The binder covers a patch of a bacterial putative Se/S carrier protein-like domain-containing protein, where a helix lies beside a β-strand and the long loop that follows it. The surface offers a mix of nonpolar side chains, charged side chains and backbone groups.

Target sequence: MKCVFIFESIHRVMKAEKLLKGKGIKIDLVPVPREISSDCGVAIELSTDSEKEACLLLGENKVSILECYARGPEGRFEKKVEIKI

Starting design, an 82-residue minibinder: MEEKIREIAKEYLVLYRAEKREEDGRLVAFLVVRRDGESYIIAIAQEGEDEYEIYGMEDTDEEEAKDFLKRFARKGFRFIEN

The two are predicted to dock like this:
């Protein structure tokens, strides 16, 4: 099962990717899914098993996650937690 | 998409592009461009059959942005160097 991290800017995504990959967390760069937003941007997709570790790492480095979505059983997205900051 | 990029090219030097056609047919592209010694990364997406919109334009380091787009290519985006 996968989750998707939404960031407020492409610059934030670039920093987050560098941090996560540097820690050895497996991630994919994806366009923001249309089910989540009609806007265009880049998001980070990762296993839900890595979600907590990723959130902690990004928070420690002050890279804010705008929103987090989980891909449900049939591939539909459900918003998990509204991220402040 | 090519027409939208040509519009951008009237004001900016387009250096790199990463683009992907999503499974539903929607085109998404990211550009690295330069103008007056400053470089930017731009996000473009198809909004309709012949409609393309810019969703973001941010200052960036050219080489970091280039490497970012190349990493994006490993995830199904096609990388194009102009």
């Amino acid at each position: 099962m996968k989750c998707v991290f939404i960031f407020e800017s492409i610059h934030r995504v670039m920093k987050a990717e560098k941090l996560l990959k540097g820690k050895g967390i497996k991630i994919d760069l994806v366009p923001v899914p249309r089910e989540i937003s009609s806007d265009c941007g880049v998001a980070i997709e990762l296993s839900t098993d890595s979600e907590k570790e990723a959130c902690l790492l990004l928070g420690e480095n002050k890279v804010s996650i705008l929103e987090c979505y989980a891909r449900g059983p049939e591939g539909r997205f459900e918003k998990k937690v509204e991220i402040k900051i | 998409m090519e027409e939208k990029i040509r519009e951008i090219a009237k004001e900016y030097l387009v250096l790199y592009r990463a683009e992907k056609r999503e499974e539903d047919g929607r085109l998404v592209a990211f550009l690295v461009v330069r103008r007056d010694g400053e470089s930017y990364i731009i996000a473009i997406a198809q909004e309709g059959e012949d409609e393309y919109e810019i969703y973001g334009m941010e200052d960036t380091d050219e080489e970091e942005a280039k490497d970012f787009l190349k990493r994006f290519a490993r995830k199904g985006f096609r990388f194009i160097e102009n």

On the target, the helix carries I10, H11 and M14, the strand includes D28 to P31, and the loop passes through R34, D39 and C40 on its way to V42. Every structure and outcome described here comes from computation rather than experiment. Each mutant is made from the best design so far, called the baseline, and compared with it. Mutations are always in the binder.

## Mutant 1: E58T

E58T, on the binder's fourth strand, comes out behind the starting design in the prediction. It replaces a long acidic side chain with a short, neutral, branched one. Neither design can be placed reliably on the target, so contacts cannot explain the difference. The starting design remains the baseline.

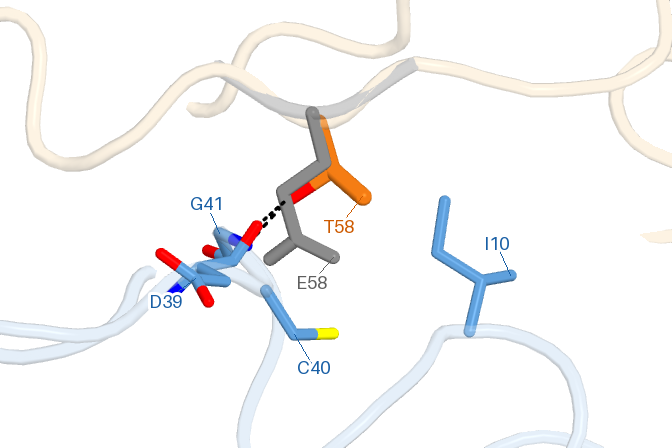
E58T near target I10, D39, C40 and G41, with the old binder laid onto the new pose; in close-ups the old side chain is gray, the new one orange and target residues blue. Dashes in these pictures mark polar contacts in a single prediction; only those that persist from model to model count as bonds in the text.

## Mutant 2: G56D

G56D, on the same strand, is a predicted gain. With glycine here the binder has no dependable placement, whereas the aspartate rests against target I10 and forms a hydrogen bond to its backbone. Backbone NH groups at the start of a helix often lack partners, so a carboxylate may anchor the binder by capping this one. G56D is carried forward.

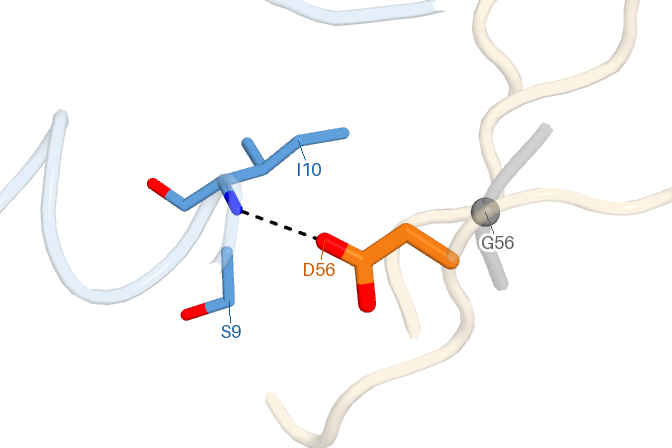
G56D beside target S9 and I10.

## Mutant 3: A43P/E58Q

With A43P/E58Q, the modelled interaction gets much weaker. In the baseline, binder A43 on the third strand only grazes target I10 and C40, and binder E58 hydrogen-bonds to target S9. The mutant no longer settles convincingly on the target. Proline may disrupt the sheet, and glutamine removes a negative charge near the start of the target helix, but their effects cannot be separated. Both are dropped.

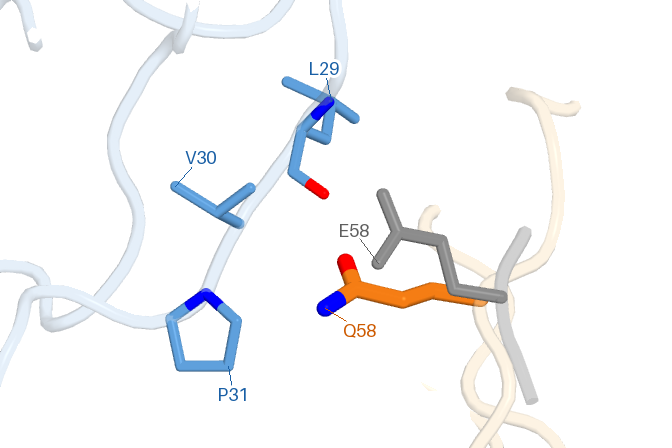
E58Q with target L29, V30 and P31, the old binder superposed on the new pose.

## Mutant 4: R6E

R6E leaves the prediction essentially unchanged. It reverses a charge on the binder's first helix, but neither arginine nor glutamate keeps a contact with the target, which probably explains the tolerance. The baseline retains R6.

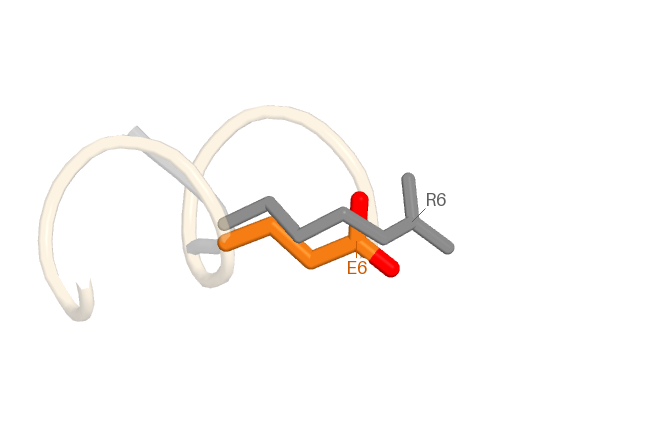
R6E, with no target residue near enough to draw.

## Mutant 5: E22S

E22S, on the first strand, scores above the baseline. The glutamate lies against target R34 and forms a salt bridge with it, while the serine sits against target P31 instead. Around it, binder K20, D24 and R26 gain hydrogen bonds to the backbone of target L29, R34 and V32, respectively. Binder R26 gives up its bond to the backbone of target S38, and binder F30 leaves target C40 and G41.

A small side chain plausibly lets this edge of the sheet approach the target backbone, a fit that may be worth more than the salt bridge. E22S is kept.

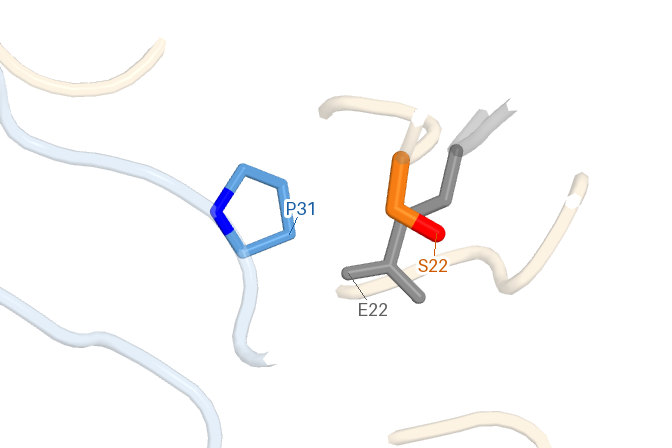
E22S next to target P31, with the old binder overlaid on the new pose.

## Mutant 6: Y55K/A65G

Together, Y55K/A65G are expected to help. On the fourth strand, binder Y55 contacts target D39 and C40, and the lysine retains only C40. On the second helix, binder A65 brushes target M14, whereas the glycine has no lasting contact. A positive charge may suit the neighbourhood of acidic target D39, but no salt bridge appears in this model, and neither mutation can be credited alone. Both enter the baseline.

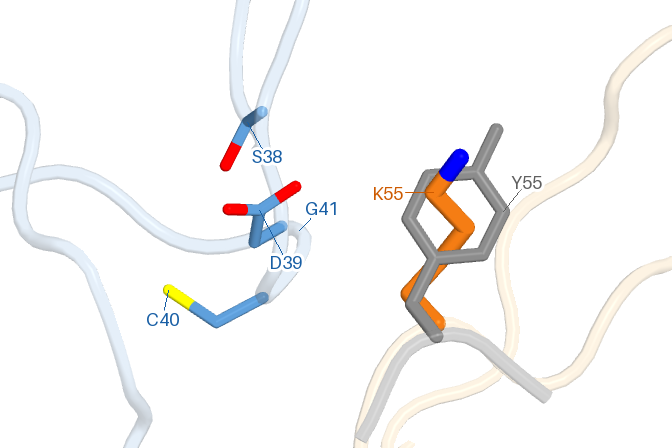
Y55K alongside target S38, D39, C40 and G41.

## Mutant 7: F30L

F30L, on the second strand, brings a large predicted loss. The phenylalanine spans target I10 and V42, but the smaller leucine reaches only V42, and the binder shifts. Binder V28 and I42 pick up target C40 and I10, and binder R26 bonds to the backbone of target S38. Meanwhile, binder K20 loses its hydrogen bond to target L29, binder S22 leaves target P31, and binder E23 loses its salt bridge with target R71. The cost may lie more in this rearrangement than in leucine itself. The baseline is unchanged.

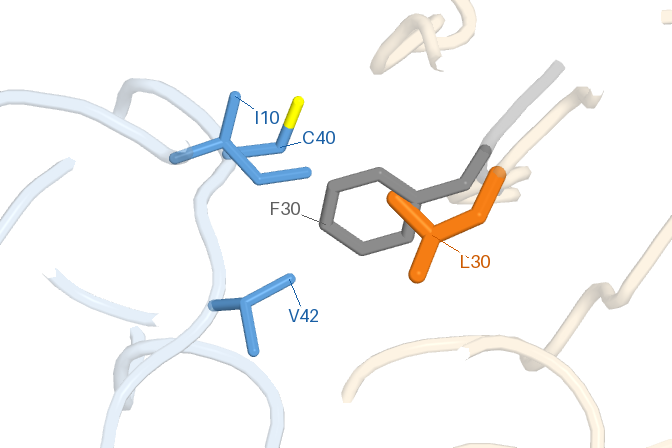
F30L among target I10, C40 and V42.

## Mutant 8: S22M

S22M comes out far behind in the prediction. Methionine still touches target P31, but binder K20 loses its hold on target L29 and P31, and the salt bridge from binder E23 to target R71 breaks. Since both glutamate and methionine fare worse than serine, a long side chain here probably holds its neighbours away from the target. Serine stays.

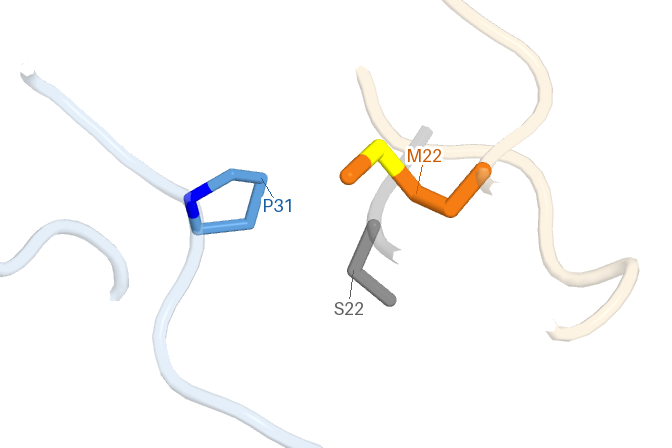
S22M against target P31.

## Mutant 9: F77G

F77G makes the modelled interaction stronger. This binder loop position has no persistent target contact before or after. The new contacts arise elsewhere: binder D24 meets target P33, the backbone of binder G25 hydrogen-bonds to target R34, and binder R26 forms a salt bridge with target D39. Removing the ring may let the binder settle differently, although the contacts do not show how. F77G joins the baseline.

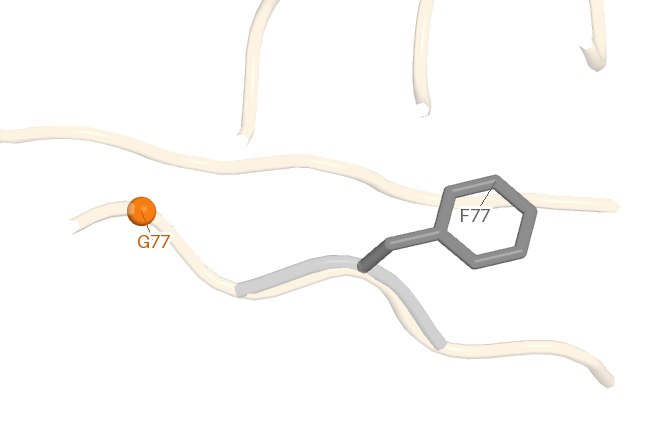
F77G, with the old binder laid onto the new pose and no target residue close enough to show.

## Mutant 10: E23Q

E23Q scores about level with the baseline. The salt bridge from this binder loop residue to target R71 becomes a hydrogen bond, suggesting that a neutral polar partner is enough. Some contact is lost between binder D24 and G25 and target R34, and between binder E58 and target I10, at no clear cost. The baseline keeps E23.

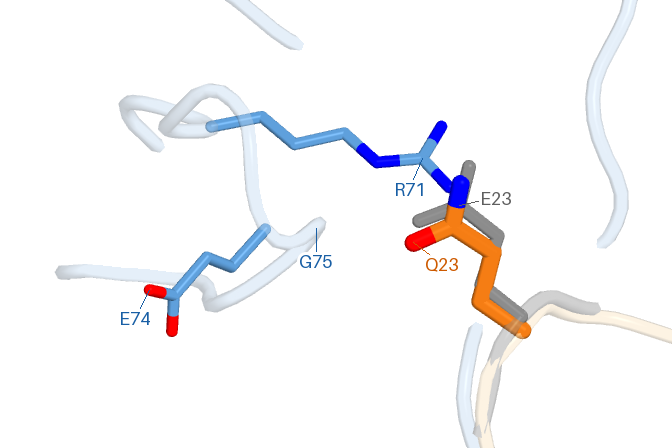
E23Q with target R71, E74 and G75.

## Mutant 11: F30L

F30L, now made on a baseline containing F77G, comes out ahead in the prediction. Leucine again keeps target V42 and gives up I10. This time binder K55 gains a salt bridge with target D39, binder E58 hydrogen-bonds to target S9, and binder F72 reaches target V30. Packing is lost between binder E58 and target I10, and between binder F68 and target V42.

Only F77G distinguishes this design from mutant 7. Perhaps the loop contacts that accompany it hold the binder in place while the smaller side chain is accommodated. A mutation's value can thus reverse with its background. F30L is carried forward.

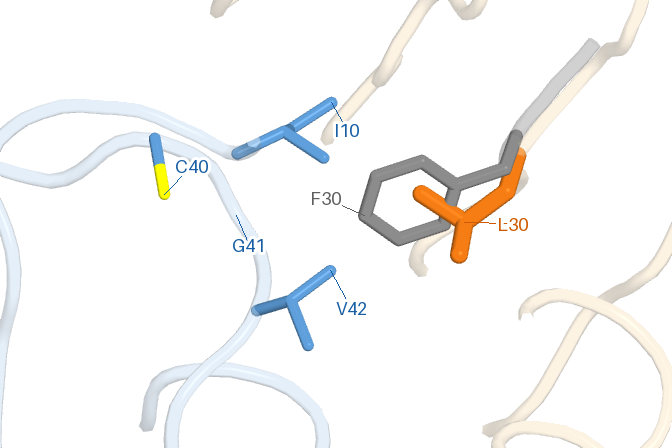
F30L with target I10, C40, G41 and V42.

## Mutant 12: E23N/A43F

E23N/A43F is expected to hurt considerably. The shorter, neutral asparagine hardly reaches target R71, so the salt bridge goes. Phenylalanine presses on target C40, G41 and V42, where alanine only skims I10 and C40. Binder E58 and F68 gain some packing, but binder D24 and R26 lose their hydrogen bonds to the target backbone, and R26 ends up near the like charge of target R34. The added bulk may wedge the surfaces apart, though the asparagine could share the blame. Neither is kept.

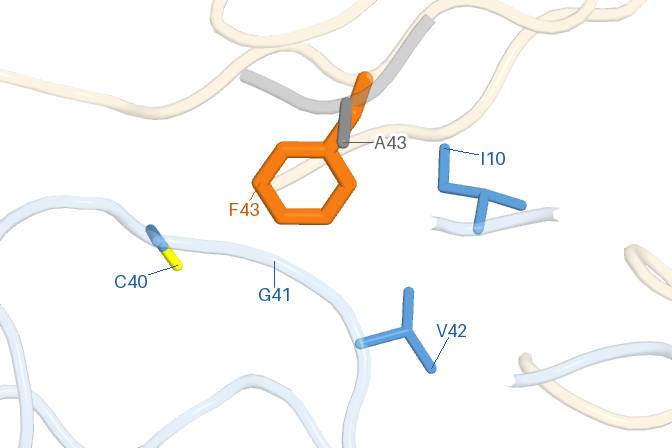
A43F facing target I10, C40, G41 and V42.

## Mutant 13: D59N

D59N, on the fourth strand, is neutral in the prediction. This position hydrogen-bonds to target H11 through its own backbone, which asparagine supplies just as aspartate does. Binder E58 loses its bond to target S9 with little apparent effect. The mutation is not adopted.

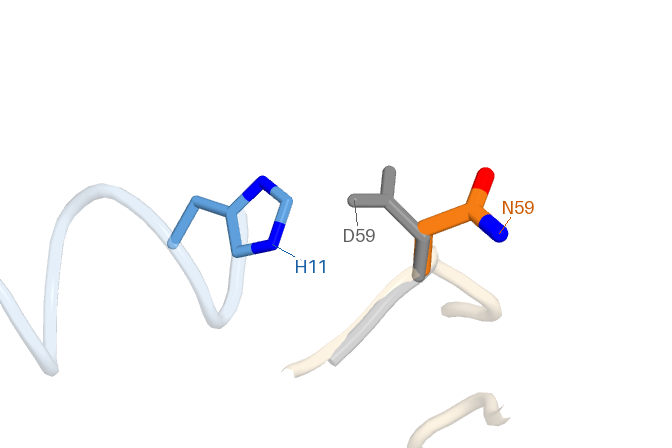
D59N beside target H11.

## Mutant 14: K75Y

K75Y produces neither a clear predicted gain nor a loss. The lysine, in a binder loop, lies against target D28 and forms a salt bridge with it, and tyrosine preserves only the packing. That charge pair may add little, as is common when water competes for both partners. The baseline keeps K75.

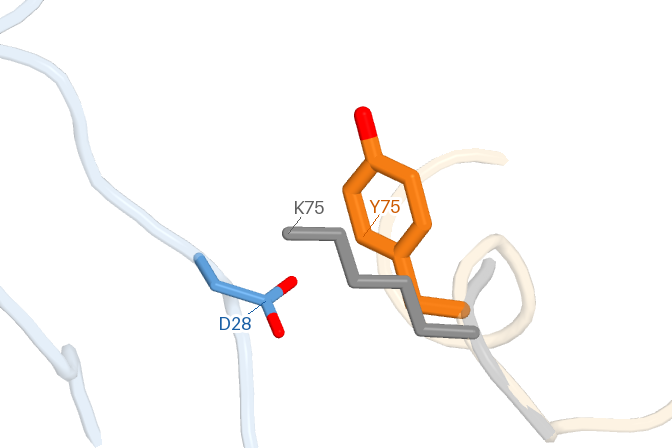
K75Y next to target D28.

## Mutant 15: D24R

After D24R, the modelled interaction gets weaker. The aspartate, in the loop between the binder's first two strands, contacts target P33 and R34 and hydrogen-bonds to the R34 backbone. Arginine retains only the packing against R34, and the binder moves. Binder E23 takes over the backbone bond, but leaves target R71 and approaches acidic target E35. Binder R26 loses its bond to target V32. A long, positive side chain seems a poor substitute for a short hydrogen-bond acceptor here, and D24 stays.

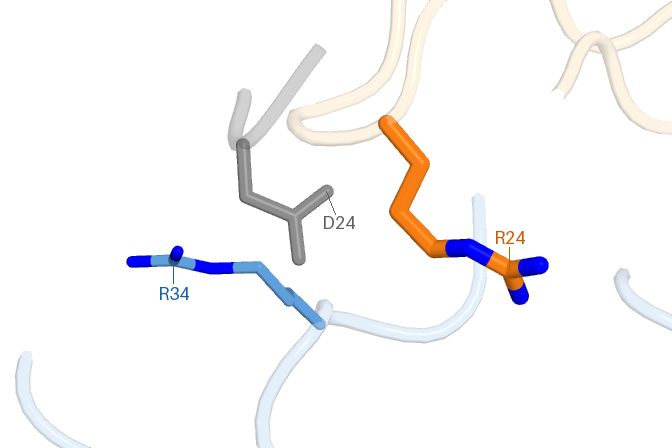
D24R by target R34, with the old binder superposed on the new pose.

## Mutant 16: K20I

K20I, on the first strand, roughly ties with the baseline in the prediction. Isoleucine maintains contact with target P31 but loses the hydrogen bond to the backbone of target L29. New packing of binder F68 on target V42 and a salt bridge from binder R74 to target D28 may compensate. The lysine is retained.

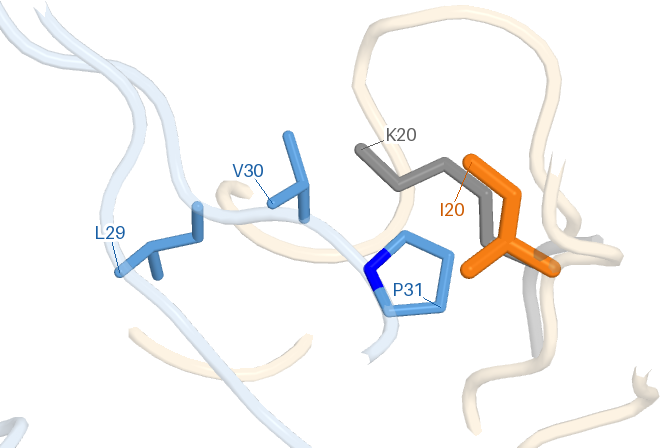
K20I along target L29, V30 and P31.

## Mutant 17: D56L

D56L is a predicted loss. The aspartate touches target I10 and C40 and bonds to the I10 backbone, while leucine makes no consistent target contact. Extra packing by binder E58 and F68 comes with lost contacts from binder D24, R26 and V28 to the target loop. Neither glycine nor leucine has a side chain that can accept a hydrogen bond, and both trail aspartate, which supports the helix-capping interpretation. D56 remains.

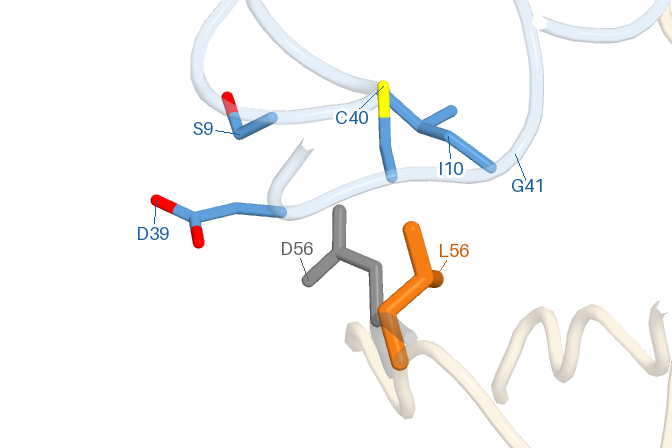
D56L amid target S9, I10, D39, C40 and G41.

## The final design and what the target favors

The best design overall is mutant 11, which carries E22S/F30L/Y55K/G56D/A65G/F77G. It comes out far ahead of the starting design in the prediction, and its interface is modelled with confidence.

Final sequence: MEEKIREIAKEYLVLYRAEKRSEDGRLVALLVVRRDGESYIIAIAQEGEDEYEIKDMEDTDEEEGKDFLKRFARKGGRFIEN

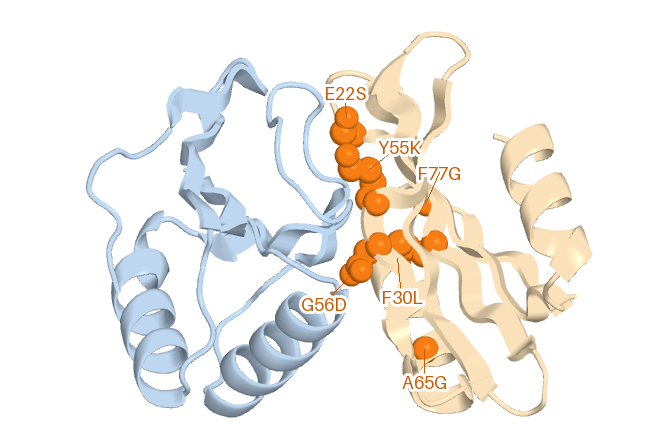
The final complex, with the target pale blue, the binder pale orange and side chains that differ from the start as orange spheres.

At the start of the target helix, the predictions favor hydrogen-bond acceptors: binder D56 for the backbone of target I10, supported by binder E58 at target S9, I10 and H11. Along the target strand and loop, they favor a small residue at binder position 22 against target P31, with binder D24 and R26 bonding to the backbone of target R34 and V32. Positive side chains at binder positions 26 and 55 pair with target D39.

Nonpolar packing fills the space between these sites. Binder F68 covers target I10, V13, M14 and L29, while binder F72 covers target L29 to P31 and V42, though neither position is varied here. Leucine at binder position 30 meets target V42, but is favored over phenylalanine only with F77G present. Binder positions 6, 20, 59 and 75 tolerate the substitutions tried, and position 23 accepts glutamine.

The predictions argue against long side chains at binder position 22, arginine at 24, and glycine or leucine at 56. Proline or a bulky ring at 43 is also suspect, although each appears only alongside another mutation. Above all, they favor keeping the hydrogen bonds to the backbone of the target's helix tip and loop over adding packing that displaces them.